User: A loop glutamate of putative arsenate reductase sits among the basic side chains of a 66-residue minibinder. How do the two proteins meet?

Target: MSADSTTKFGFVCVQNAGRSQMSTAFAERERERRDLEDSVEILTGGTHPADHVHEEVVEVMGEEGFDLSERTPREVSTDELESCDIVATMGCSTLELDAETVDVRDWALDDPDGQEMEQVREIRDDIEQRVVDLFDEFNPDD

Starting binder: ESLIIQILKRIEMILREIIRQLAAFVQYLKDNGYDEKLIEYYSRELRRLRRMKRFTMRLIKYYEAQ

Structure prediction before any mutation:
Amino acid sequence: MSADSTTKFGFVCVQNAGRSQMSTAFAERERERRDLEDSVEILTGGTHPADHVHEEVVEVMGEEGFDLSERTPREVSTDELESCDIVATMGCSTLELDAETVDVRDWALDDPDGQEMEQVREIRDDIEQRVVDLFDEFNPDD
Amino acid sequence: ESLIIQILKRIEMILREIIRQLAAFVQYLKDNGYDEKLIEYYSRELRRLRRMKRFTMRLIKYYEAQ
Repeated sequence: MSADSTTKFGFVCVQNAGRSQMSTAFAERERERRDLEDSVEILTGGTHPADHVHEEVVEVMGEEGFDLSERTPREVSTDELESCDIVATMGCSTLELDAETVDVRDWALDDPDGQEMEQVREIRDDIEQRVVDLFDEFNPDD
Repeated sequence: ESLIIQILKRIEMILREIIRQLAAFVQYLKDNGYDEKLIEYYSRELRRLRRMKRFTMRLIKYYEAQ
């Protein structure tokens, strides 16, 4: 195992059926594009997970070449999230993470559930840019 | 409470304070437009300190379970 150079990102929202699933998909793509599979770990979950990824989220991510239809939302604990180097939180205001244990970023993003498709696409595009910016910020080999 | 646990808890408290101060310093550097290499240096050290704190917390849990 290389000298603990692995960076762990966490993406969490309420249901793990929209924002955090889109974030995870884009992060997986950035990890692949940058050849970081050995250097970056990705965790995702929700505080109150839904049963399935939202239909509108599956659709808008399908427009970008992703298939999220088989992804299963899961509950994530604070212990799991505090094992990460950085956690992006998305609309889960009751989640309290210890900022001295993990670098917490508040991505104040609207919930795509029940929104018009244009709004869902805007949320998706905002998430994509935030994920790109996050990967630009971190150099796992430094 | 055993001595090793007492010492580890004190180490964790010290790490928490250092991390709090360093996080505030990194934010200050960012807010005031300091050199990106300087920000990167302290951001990397902050990440290492958080990792050390997490490891210390795991050791506390391990010894508490013995």

Advisor: All structures and outcomes here are model predictions, and none is an experimental measurement. That glutamate is the target's E100, part of an acidic surface that includes D85 and D98. The binder's first helix approaches E100 with R16, I19 and R20, while its second presents R47, R50, R51, K53 and R54. Each round is compared with the baseline, the best design so far.

User: What do the replacements K53Y and R54H do?

Advisor: The pair ranks far worse. Binder K53 forms a salt bridge with target D98, as R54 does with target D85. The variant cannot be placed reliably, so lost charge pairing is only a plausible explanation.

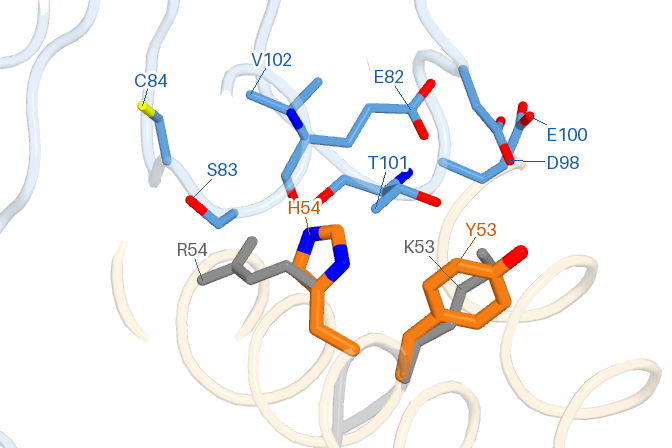
K53Y and R54H near target C84, D98, E100 and T101, with old side chains gray, new ones orange and target residues blue. Throughout, dashed lines are the polar contacts of just the one model drawn; a bond that most other predictions lack is treated as absent in the text.

User: And R51K?

Advisor: It is predicted to be tolerated, and the baseline keeps R51. Lysine preserves the salt bridge to target D85 and the hydrogen bond to the T6 backbone, which may suffice, though it now only rests against D4 without bonding to its backbone.

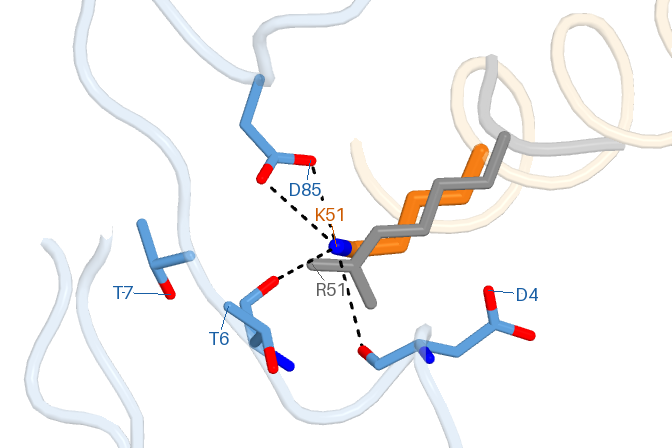
R51K beside target D4, T6, T7 and D85.

User: What about E40R with R47M?

Advisor: The modelled interface improves, and both enter the baseline. Methionine keeps the arginine's contact with target D85 and adds F138, a natural partner for a nonpolar chain. Binder position 40, previously out of contact, now grazes target D136 and E137 with a complementary charge. Either replacement could be responsible.

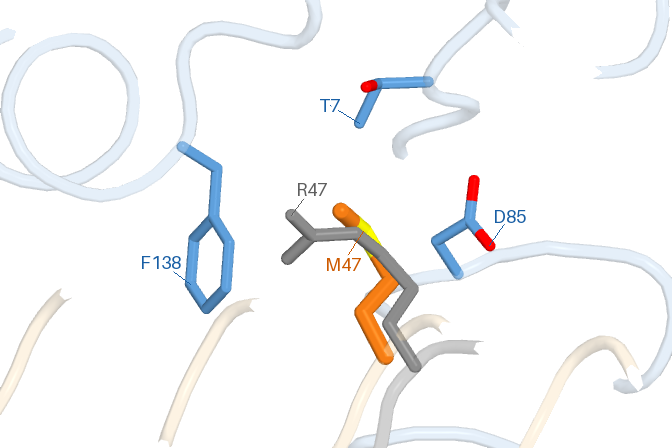
R47M beside target T7, D85 and F138.

User: How do R40N, R44Y and M47N fare?

Advisor: They are predicted to be severely damaging, and no dependable binding arrangement emerges. In the baseline, R40 skims the target's acids, R44 pairs with target D142, and M47 lies against target F138. Removing positive charge and nonpolar contact together may cost too much.

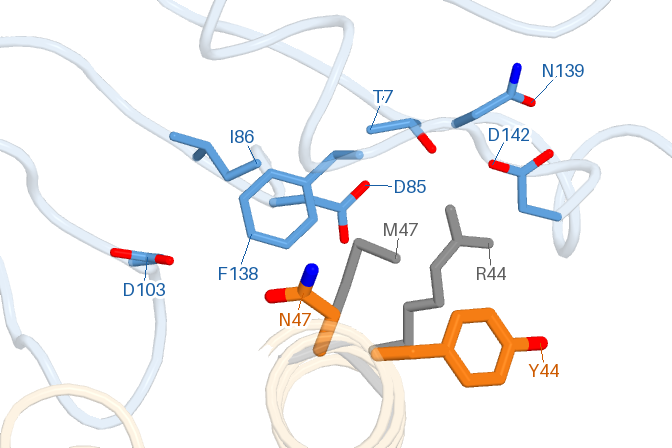
R44Y and M47N near target D85, F138, N139 and D142.

User: What happens with G33N, Y34H and K53L?

Advisor: This variant ranks better and becomes the baseline. Leucine gives up the lysine's salt bridge to target D98 and hydrogen bond to T101, and nestles against E100 and T101. Binder R20 and R50 also gain contacts with target E100, and binder S43 bonds to target E137. The loop replacements make no lasting target contact, so leucine is the likeliest cause, although it is not isolated.

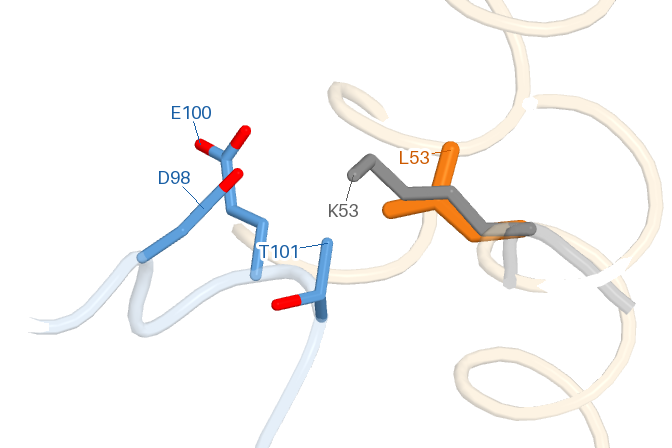
K53L beside target D98, E100 and T101.

User: And R16Q?

Advisor: It is predicted to weaken binding. Arginine pairs with both D98 and E100 of the target, whereas neutral glutamine only touches and hydrogen-bonds to E100. Binder I19 and R20 also lose their packing there, suggesting that R16 helps seat the first helix.

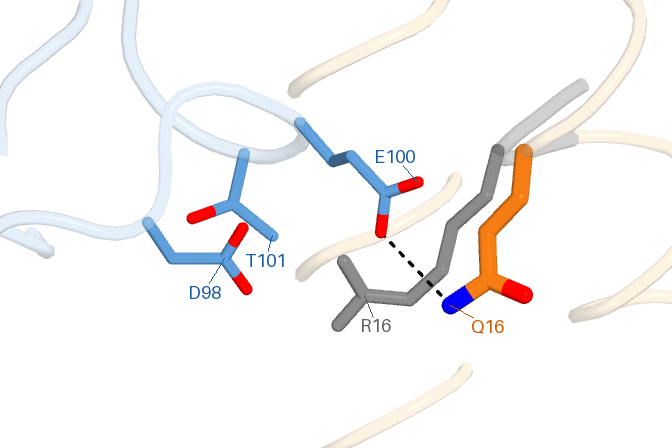
R16Q beside target D98, E100 and T101.

User: What of E1Q, A24G and E45I?

Advisor: The ranking is essentially unchanged, so the baseline stands. None of these binder positions steadily engages the target, before or after.

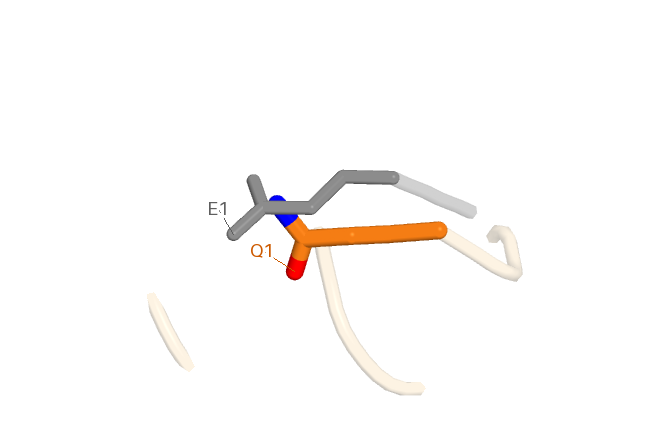
E1Q, with no target residue close enough to be drawn.

User: Suppose the replacements are I19L, S43T and L53R?

Advisor: The modelled interface deteriorates sharply. Baseline I19 and L53 lean on target E100, while binder S43 hydrogen-bonds to target E137. The variant's placement is too uncertain to show which change matters, but extra positive charge evidently guarantees nothing on this acidic surface.

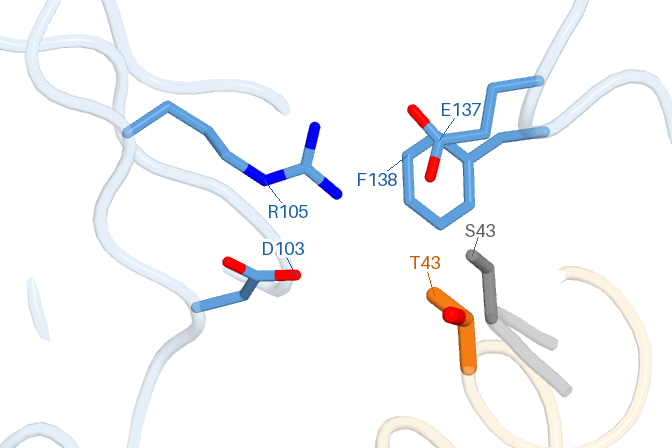
S43T near target D103, R105, E137 and F138.

User: How about R16N with S43N?

Advisor: This is expected to be a much weaker binder. N43 keeps the serine's contacts with target E137 and F138, but N16 loses the salt bridges to target D98 and E100, merely touching the latter. Together with R16Q, that points toward position 16, without clearing S43N.

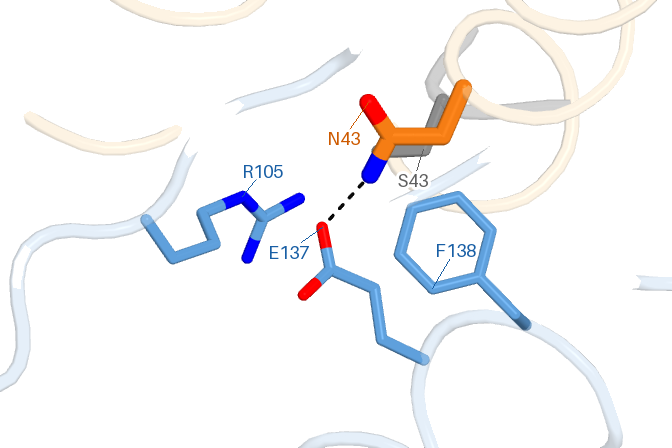
S43N beside target R105, E137 and F138.

User: What comes of R50F, R51N and L53H?

Advisor: The combination ranks far worse, with no trustworthy model of the complex. Baseline R50 and R51 bond to the target's backbone and pair with its D103 and D85, respectively, and binder L53 covers target E100 and T101. Neither phenylalanine nor asparagine supplies the missing charge, which probably contributes.

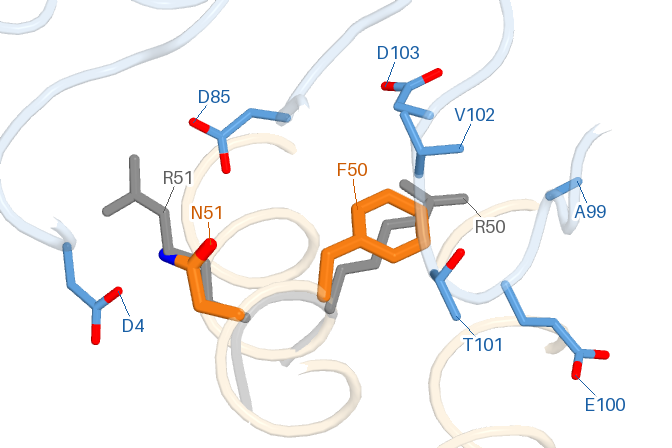
R50F and R51N near target D4, D85, E100 and D103.

User: And R54H on its own?

Advisor: It is predicted to be damaging. Arginine hydrogen-bonds to the backbone of target C84 and T101 and forms a salt bridge with D85. Histidine, shorter and mostly neutral, only brushes target E82 and T101, apparently lacking the reach and charge to span these loops.

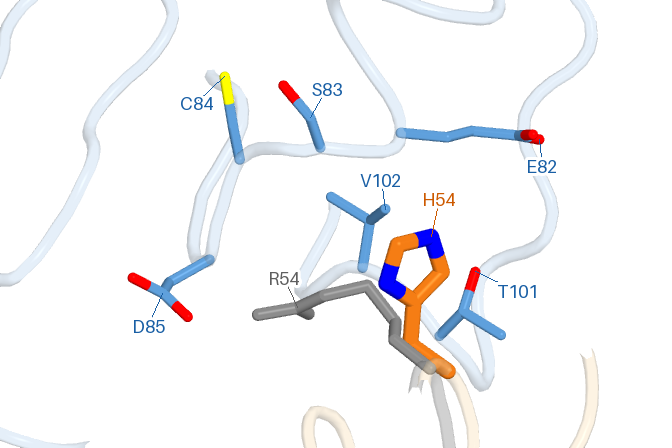
R54H among target E82, C84, D85 and T101.

User: What does R50Y do?

Advisor: The modelled interface deteriorates. Tyrosine still lies along target E100 to D103 and bonds to the A99 backbone, but loses the D103 salt bridge and the E100 backbone bond. Binder R16, I19 and R20 also lose packing against target E100, so the ring may disturb the neighbouring fit.

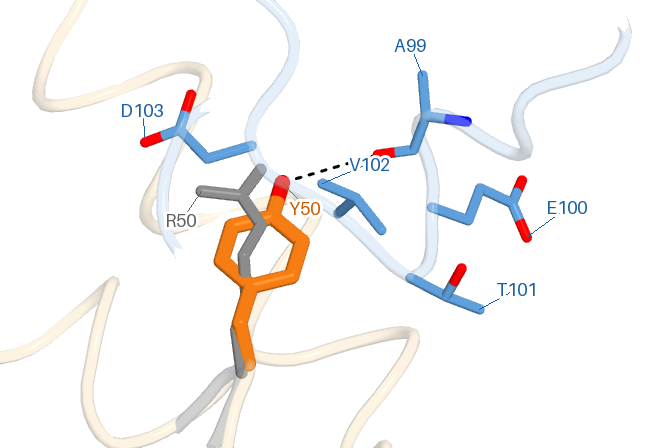
R50Y along target A99 to D103.

User: How does A23M fare?

Advisor: It is predicted to strengthen binding and joins the baseline. Alanine makes no stable target contact, while the longer methionine reaches target A99. This nonpolar contact seems to outweigh losses elsewhere: binder K30 and S43 give up polar bonds to target E137, and S43 loses touch with target F138.

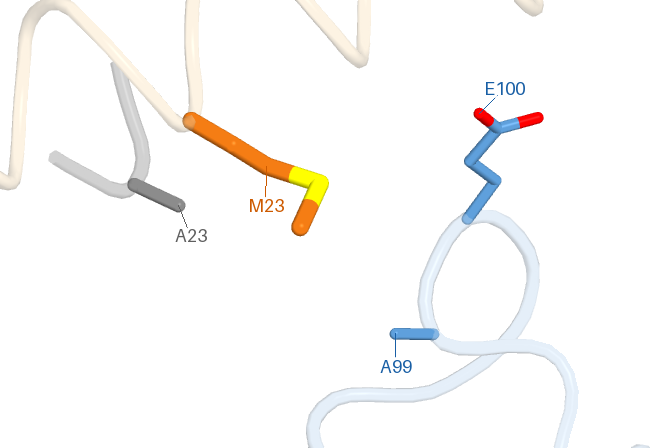
A23M beside target A99 and E100.

User: And E45I alone?

Advisor: It ranks about level with the baseline and is not kept. Neither side chain holds a target contact, as in the earlier round containing it.

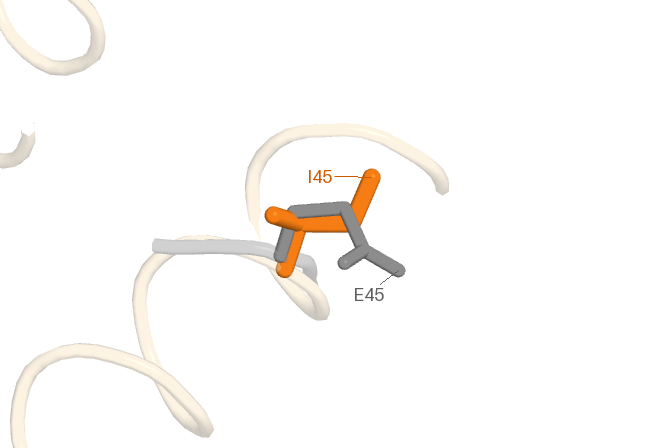
E45I, with no target residue near enough to appear.

User: What about N32H and K61E?

Advisor: The pair is predicted to be tolerated, leaving the baseline as it is. Both positions lack persistent target contacts before and after, which may be why even a charge reversal matters little.

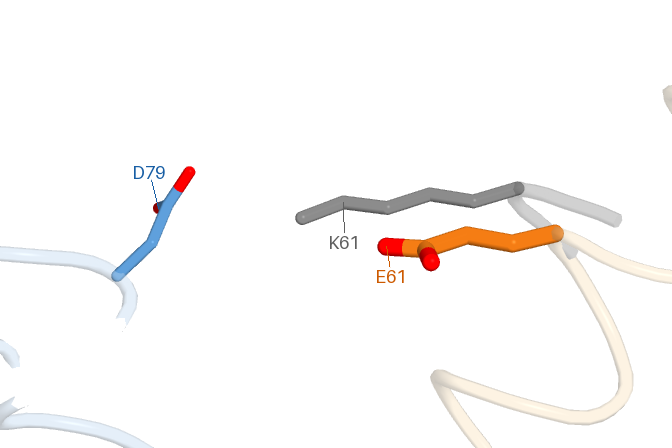
K61E with target D79.

User: What happens with R54A?

Advisor: Binding is predicted to weaken greatly. Alanine loses all of the arginine's contacts, including the salt bridge to target D85 and the backbone bonds to C84 and T101. Gains at binder S43 and R50 do not compensate. As with histidine, reach and charge appear to be missing.

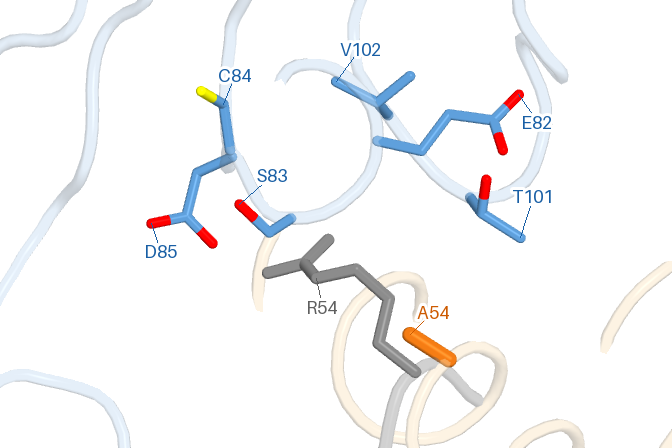
R54A among target S83, C84, D85 and T101.

User: And R50M?

Advisor: It ranks worse. Methionine follows the same target stretch, E100 to D103, but cannot donate the arginine's hydrogen bond to the A99 backbone. Since tyrosine keeps that bond and also falls short, the site probably favors arginine's combination of charge, flexibility and hydrogen bonding.

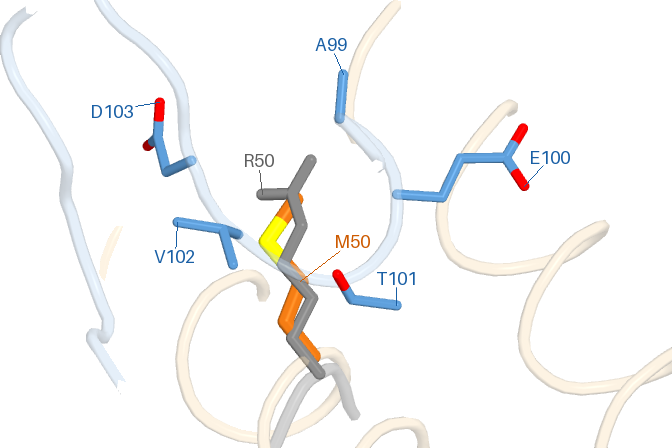
R50M along target A99 to D103.

User: What does R44H do?

Advisor: The modelled interface holds steady, and R44 stays. Histidine trades contact with target D142 for a hydrogen bond to the E137 backbone and contact with F138, seemingly an even exchange.

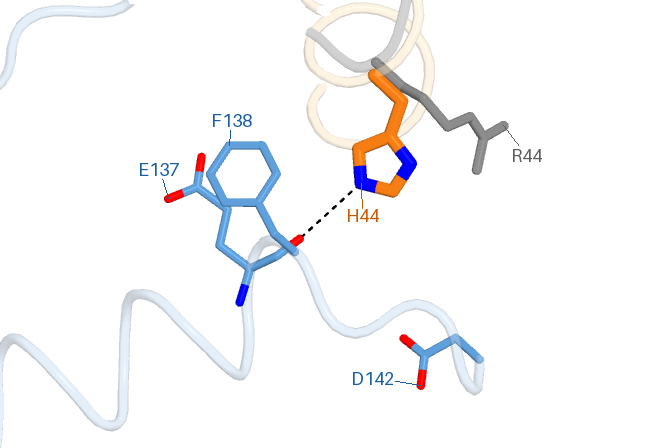
R44H near target E137, F138 and D142.

User: Which design is best overall?

Advisor: The one carrying A23M, G33N, Y34H, E40R, R47M and K53L. It ranks far better than the start, and its interface is predicted with confidence.

Its sequence: ESLIIQILKRIEMILREIIRQLMAFVQYLKDNNHDEKLIRYYSRELMRLRRMLRFTMRLIKYYEAQ

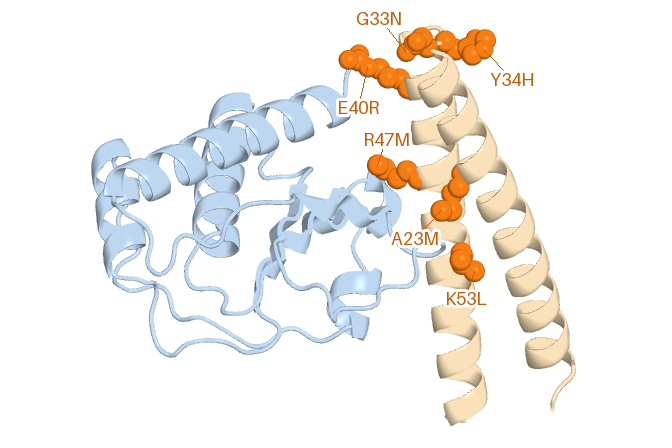
The whole final complex, with the target pale blue, the binder pale orange and side chains that differ from the start as orange spheres.

User: So what does this target want from a binder?

Advisor: The predictions favor long, positively charged side chains that meet the target's acids and exposed backbone. Binder R16 pairs with target D98 and E100, supported at E100 by binder I19 and R20. Binder R50 follows target A99 to D103, and binder R54 links target C84, D85 and T101. Position 51 accepts arginine or lysine opposite target D85.

Around these, they favor nonpolar contact: methionine at binder position 23 against target A99 and, with less certain individual credit, leucine at 53 against target E100 and T101 and methionine at 47 beside target D85. Binder R40, which arrives with M47, pairs with target D142 in the best design.

They argue against neutral replacements at binder positions 16, 50 and 54, even those that preserve packing. Histidine at 44, and the replacements tried away from the interface at 1, 24, 32, 45 and 61, make little predicted difference.